Researcher: The target is a copper-binding protein from Alphaproteobacteria, or possibly one domain of it: MTEPKRKSRMMRKFMMAAAISAFSTVALAQTAPVDGQITKIDQAQGKITLKHGPIKNLDMDGMTMVFAVAEPAMLKAVKVGDKVKFEADRVNGRLTVTMIAKAN

The starting design is a 66-residue minibinder: SQKELERAIMIVIDKIIETKRRIKRLRRRLAAGIDPVRTMRQIRRLERRLRRLYRILSKLQKEEDN

Structure prediction before any mutation:
């Protein structure tokens, strides 16, 4: 009786393919970069003031806001007046820039 | 204090997010034609609240930026 063995092998292969497909669908697309322009830098307090566009992950409209920075080194690569792309989130109860880069 | 100011800012931001989400839900309800007069009244009330919250946030941010 070869029919039961063939169905069992087909089900094993199908389940492994489904597991691979399920694993492939766990792609993380969490935050999108936000456009902004730096209006103030406070290196002593690790803060940056940004006039920014909408921030979808925070459900915020565009405005000017003060952010903490995740790493002090982020402030070394930028200057007041720079147009930037950045990401922000809530970290330890503070609005925090988690990525920032100069834009064209 | 500076920590109290930061907490107040985060509380106001949370209220803004909540208010925007409520307006979004009510706008879907309005688009579906459900109770349009009451729904529009509710939206207008929440929009006034949202404007007040942004005004408060702007004041708090000016204090922190100083």
């Amino acid at each position: 009786m070869t029919e039961p063995k063939r169905k069992s092998r087909m089900m094993r292969k199908f389940m492994m393919a489904a597991a691979i497909s399920a694993f492939s669908t766990v792609a993380l697309a969490q935050t999108a970069p936000v456009d902004g322009q730096i209006t103030k830098i406070d290196q002593a307090q690790g803060k940056i003031t940004l006039k920014h566009g909408p921030i979808k992950n925070l459900d915020m409209d565009g405005m000017t806001m003060v952010f903490a920075v995740a790493e002090p080194a982020m402030l070394k690569a930028v200057k007041v007046g720079d147009k930037v792309k950045f990401e922000a989130d809530r970290v330890n109860g503070r609005l925090t820039v988690t990525m920032i880069a100069k834009a064209n | 204090s500076q920590k109290e100011l930061e907490r107040a800012i985060m509380i106001v931001i949370d209220k803004i997010i909540e208010t925007k989400r409520r307006i979004k839900r009510l706008r879907r309800r309005l688009a579906a034609g459900i109770d349009p007069v009451r729904t529009m009244r509710q939206i207008r009330r929440l929009e006034r609240r949202l404007r007040r919250l942004y005004r408060i946030l702007s004041k708090l941010q000016k204090e922190e930026d100083n």

Where do the two meet?

Modeller: The complexes are computed models, and every binding outcome is a prediction drawn from them rather than a measurement. The binder lays two helices across the target's strands and loops. On helix 1, M10, I13 and I17 cover a surface that includes target L95, M60 and L58, while E6, D14 and K20 form salt bridges. On helix 2, Y54 and L57 meet target M63, and Q61, E64 and D65 gather around target V66.

Researcher: Take the best design so far as the reference at each step. Does Y54F weaken the interaction between binder and target?

Modeller: Yes, it is predicted to weaken it. Y54 on helix 2 rests against target D61 and M63, and with phenylalanine the binder has no reliable placement. The ring is kept and only the hydroxyl goes, which suggests that a polar tip matters beside target D61.

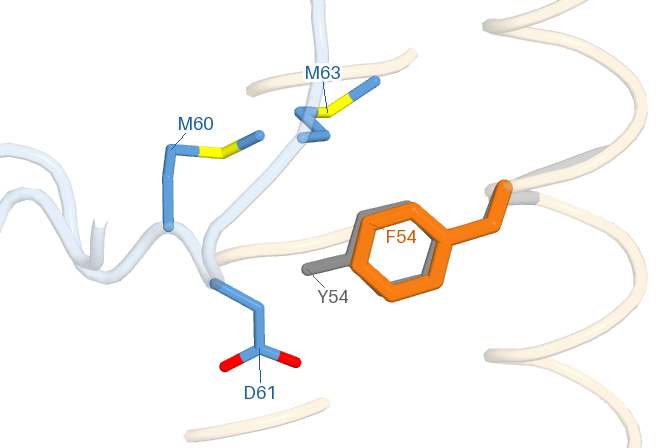
Y54F laid onto the reference pose near target M60, D61 and M63, with the old side chain gray, the new one orange and target residues blue. The close-ups each come from a single predicted structure, whose polar contacts are dashed; the text goes by what most predictions agree on, which may be fewer bonds.

Researcher: What's the binding outcome of Q2N+Q61R?

Modeller: A predicted reduction. Binder Q2, at the start of helix 1, hydrogen-bonds to target Q45. Binder Q61 lies against target M65 and V66 and hydrogen-bonds to the V66 backbone. The variant's pose is uncertain. Asparagine may fall short, or arginine may fit poorly against the strand, but the two effects can't be separated.

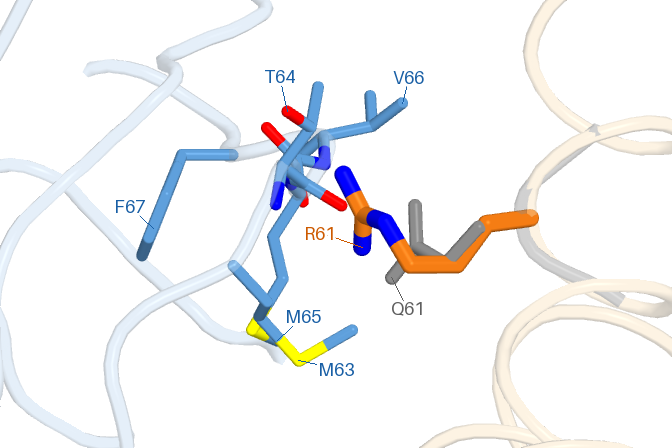
Q61R laid onto the reference pose, with target M63, T64, M65, V66 and F67.

Researcher: Is the L57V variant an improvement or a regression over the reference?

Modeller: A regression in predicted binding. L57 on helix 2 contacts target M63, whereas the valine variant finds no clear pose. Valine is shorter and less comfortable in a helix, so it probably meets the methionine less well.

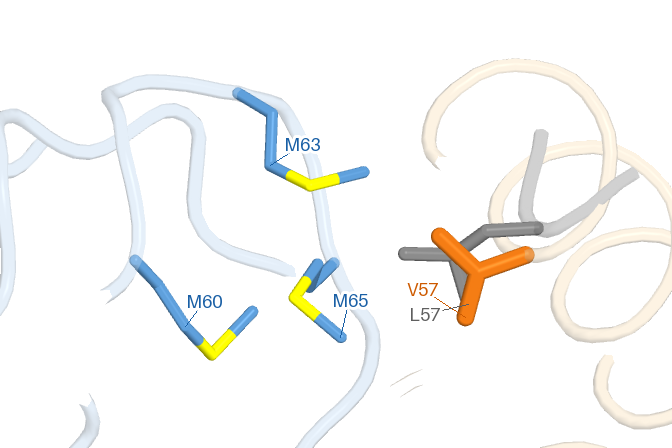
L57V beside target M60, M63 and M65.

Researcher: Is binding impaired by M10Q?

Modeller: Yes, it is predicted to be impaired. M10 on helix 1 nestles against target R90, R94 and L95, and no dependable complex emerges with glutamine. The two side chains are similar in length, but an amide is likely a poorer partner for leucine and the hydrocarbon stems of the arginines.

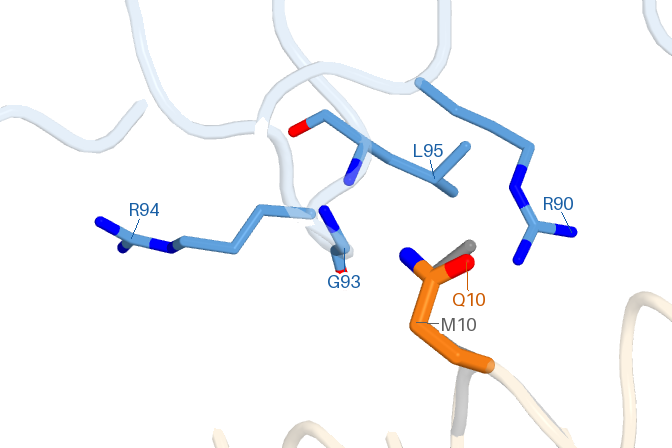
M10Q laid onto the reference pose, with target R90, G93, R94 and L95.

Researcher: With M10G+I17A in the binder, what outcome would you anticipate?

Modeller: A decline in computed binding. Both mutations trim helix 1, where M10 meets the patch around target L95 and I17 meets target L58 and D59. The variant can't be placed with confidence. Glycine removes a side chain and tends to loosen a helix, though this step alone can't divide the blame.

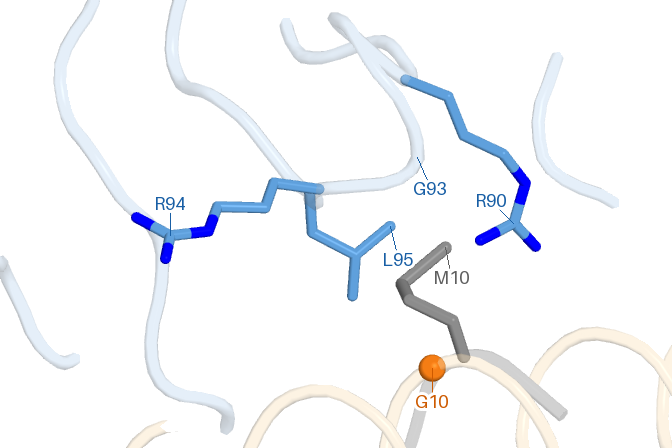
M10G beside target R90, G93, R94 and L95.

Researcher: Does D14N+E64Y weaken the interaction?

Modeller: Yes, the modelled interaction weakens. Binder D14 forms a salt bridge with target R90, and binder E64 forms another with target K47 while touching V66. The new contacts are unresolved, but both mutations remove a negative charge facing a positive one, so either could contribute.

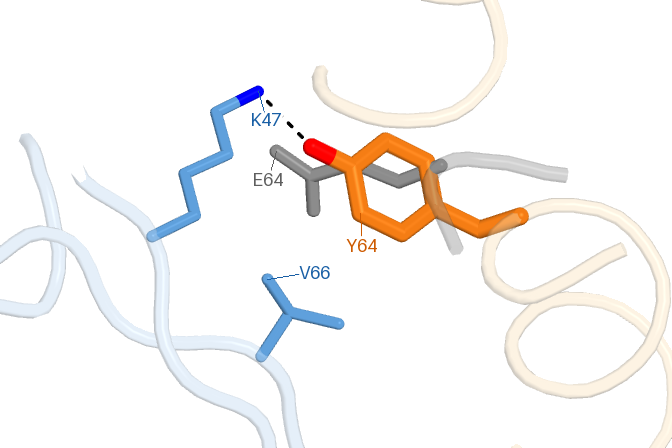
E64Y beside target K47 and V66.

Researcher: What's the binding outcome of S58R?

Modeller: A predicted improvement, and S58R joins the reference. S58 on helix 2 has no lasting contact with the target, and arginine only grazes target M63. Further along, binder D65 gains packing against target T49. Arginine's longer reach or greater preference for helices may help, but these small contact changes don't fully explain the gain.

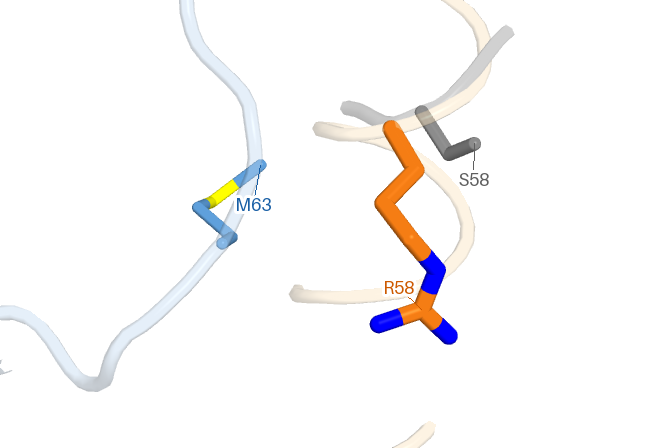
S58R beside target M63.

Researcher: Is E64Y alone an improvement or a regression over this new reference?

Modeller: A predicted regression. Tyrosine keeps the contact with target V66 and adds a backbone hydrogen bond to target K40, but the salt bridge to target K47 disappears, as does binder D65's packing on target T49. The charge pair appears to be worth more than an aromatic ring at this end of helix 2.

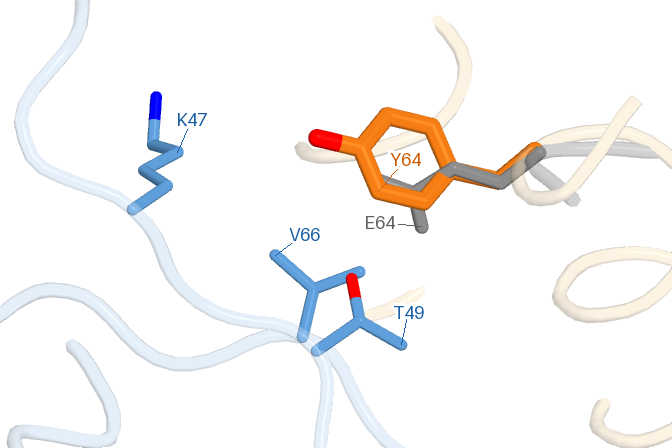
E64Y with the reference binder laid onto the new pose, near target K47, T49 and V66.

Researcher: Is binding impaired by R58I?

Modeller: Yes, severely, in the prediction. Binder R58 only brushes target M63, yet with isoleucine the complex becomes uncertain. So light a contact doesn't account for so large a loss. The position may prefer a long, flexible, charged side chain to either a small polar one or a branched hydrophobic one.

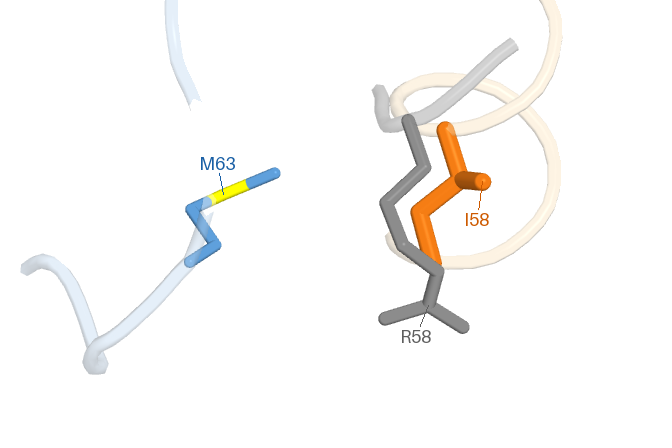
R58I beside target M63.

Researcher: What would you anticipate from I13K?

Modeller: A steep decline in predicted binding. I13 on helix 1 sits against target M60 and L95, and the lysine variant has no settled pose. The likely cost is pushing a charge, which prefers water, between nonpolar side chains.

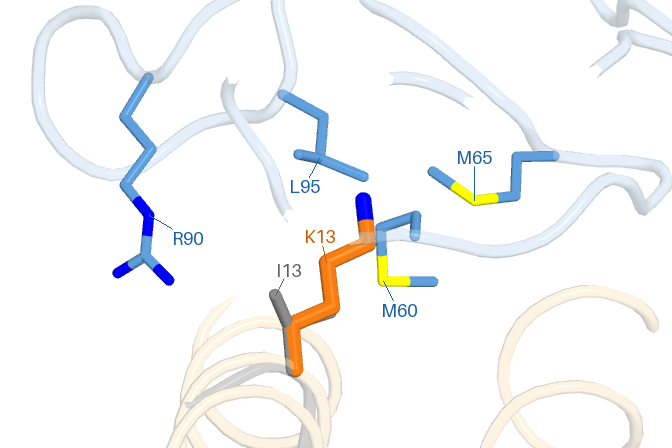
I13K laid onto the reference pose, with target M60, M65, R90 and L95.

Researcher: Does M10G on its own weaken the interaction?

Modeller: Yes, it is expected to weaken it greatly. In this reference, binder M10 leans on target R90 and L95, and with glycine no trustworthy arrangement remains. Lost packing and a floppier helix are both plausible causes. M10G could therefore be enough to explain the earlier result for M10G+I17A.

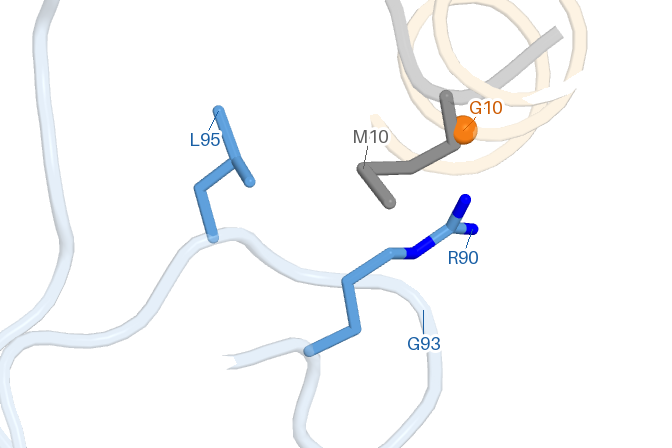
M10G beside target R90, G93 and L95.

Researcher: What's the binding outcome of M10H+Y54K?

Modeller: A large predicted reduction, with no well-defined complex. Histidine puts a rigid, more polar ring where binder M10 fits against target R90 and L95. Lysine replaces binder Y54, which in this reference covers target M60, D61 and M63 and hydrogen-bonds to the D61 backbone. That bond may be why the hydroxyl matters in Y54F, but here neither mutation is isolated.

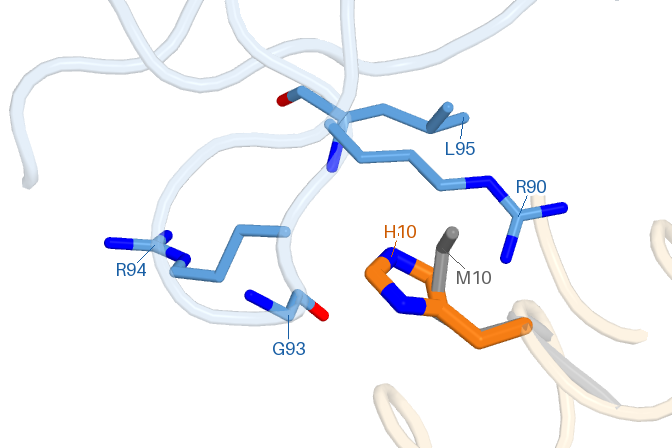
M10H laid onto the reference pose, with target R90, G93, R94 and L95.

Researcher: Is the K20A variant an improvement or a regression?

Modeller: A major regression in modelled binding. K20 on helix 1 forms salt bridges with target D59 and D61, lies along D59 and hydrogen-bonds to its backbone. The alanine variant's placement is unclear. A methyl group offers neither charge nor reach, so the binder probably loses its hold on this acidic loop.

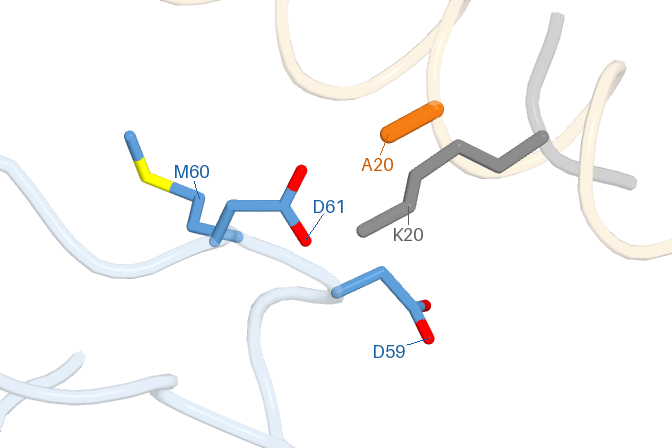
K20A beside target D59, M60 and D61.

Researcher: Is binding impaired by I9M?

Modeller: Yes, heavily, according to the prediction. I9 on helix 1 makes no persistent target contact and the variant has no reliable pose, so contacts don't explain this. Isoleucine might support the packing between the binder's helices, but that is conjecture.

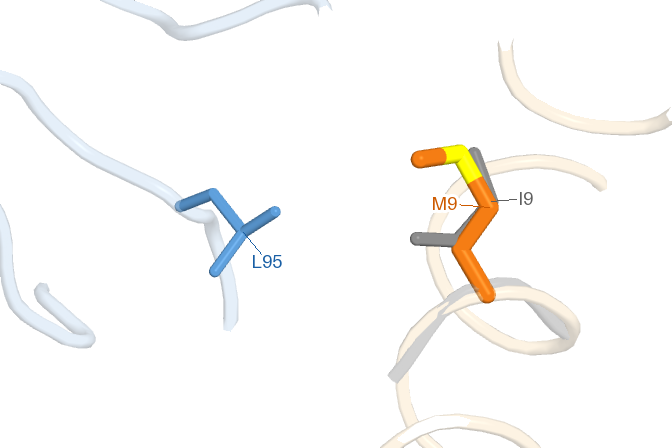
I9M laid onto the reference pose, near target L95.

Researcher: What outcome would you anticipate for K24R?

Modeller: A large improvement in predicted binding, so the reference now carries K24R+S58R. K24 on helix 1 has no stable partner on the target, whereas arginine forms a salt bridge with target D59. The charge is unchanged, which suggests that arginine's extra reach and broad guanidinium group let it engage the acidic loop, one helical turn beyond binder K20.

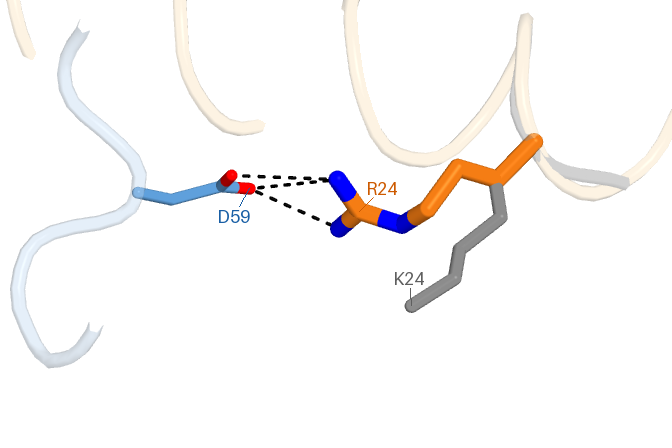
K24R with the reference binder laid onto the new pose, near target D59.

Researcher: Does G33E weaken the interaction?

Modeller: No, the computed interaction is essentially unaffected. Position 33 lies in the loop joining the binder's helices, and neither glycine nor glutamate keeps any contact with the target, which probably explains the tolerance. The reference retains G33.

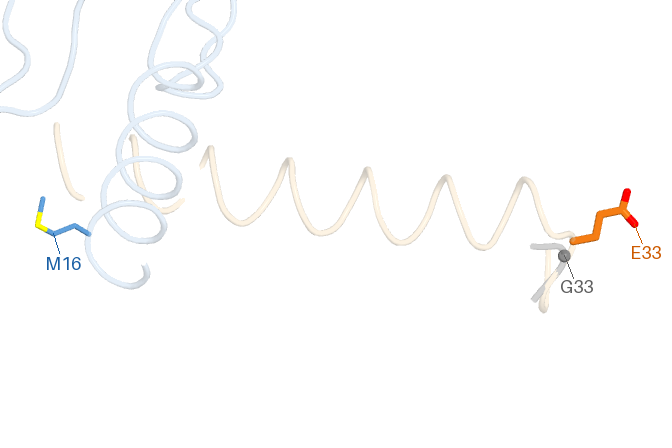
G33E shown with target M16.

Researcher: What's the binding outcome of M10A+E64Y?

Modeller: A sharp predicted reduction, and the pose becomes doubtful. Alanine is presumably too short to replace binder M10 against target R90 and L95, and tyrosine can't reproduce binder E64's salt bridge with target K47. E64Y is already unfavorable alone in an earlier reference, so the share due to M10A is unknown.

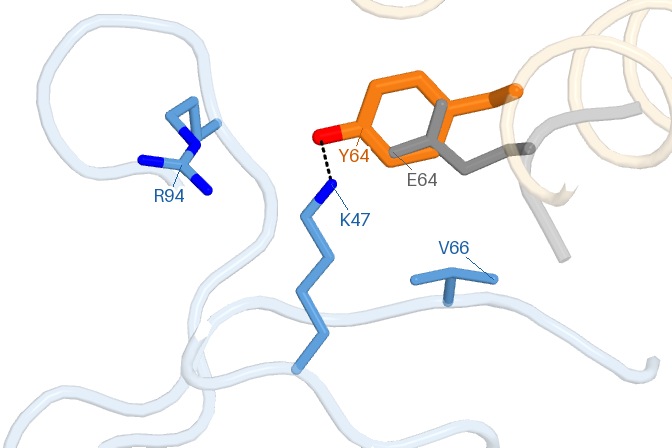
E64Y beside target K47, V66 and R94.

Researcher: Is I13V+I17A an improvement or a regression over the reference?

Modeller: A predicted improvement, and both helix 1 mutations are kept. Binder V13 preserves isoleucine's contacts with target M60 and L95. Binder I17 only skims target L58, D59 and R90 in the reference, whereas A17 sits against D59. Elsewhere, binder M10 gains contact with target R94 and binder L57 with target M60, although binder K20 gives up its salt bridge and backbone hydrogen bond to target D59. Smaller nonpolar side chains may let the helices settle more snugly, but neither mutation can take the credit alone.

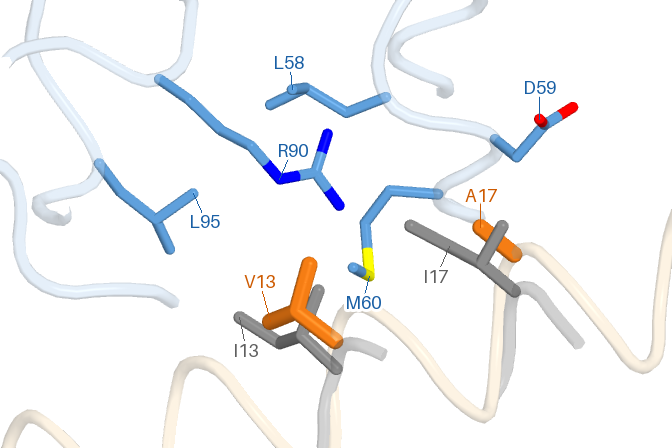
I13V+I17A beside target L58, D59, M60, R90 and L95.

Researcher: Which design comes out best overall?

Modeller: The one carrying I13V+I17A+K24R+S58R. It is predicted to bind far better than the start, and its interface is modelled with confidence. Its sequence is: SQKELERAIMIVVDKIAETKRRIRRLRRRLAAGIDPVRTMRQIRRLERRLRRLYRILRKLQKEEDN

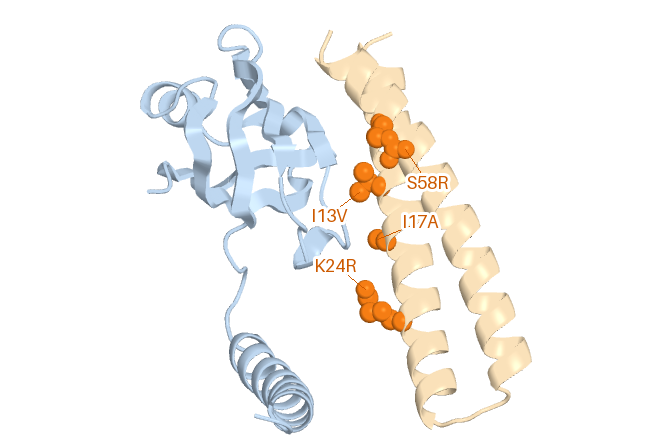
The whole final complex, with the target pale blue, the binder pale orange and the side chains that differ from the start as orange spheres.

Researcher: What does this target want from a binder, then?

Modeller: The predictions favor a nonpolar center with matched charges around it. On helix 1, that means methionine at 10 against target R90, G93, R94 and L95, and a compact hydrophobic residue at 13 against target M60 and L95, with valine there doing well alongside alanine at 17. On helix 2, Y54 and L57 cover target M60 and M63, while Y54 and Q61 hydrogen-bond to the target backbone at D61 and V66 respectively.

Around that center, the predictions favor long positive side chains facing the acidic loop, with binder K20 at target D61 and binder R24 at target D59. The target's basic residues R94, R90 and K47 pair with binder E6, D14 and E64 respectively, though only E64 is examined alone. Arginine at binder position 58 and isoleucine at 9 are also preferred, for reasons the contacts leave open.

The changes to avoid, on these predictions, are removing the binder's side chain at 10 or making it polar, placing a charge at 13, dropping the hydroxyl at 54, shortening the leucine at 57, and taking away the charge at 20 or 64.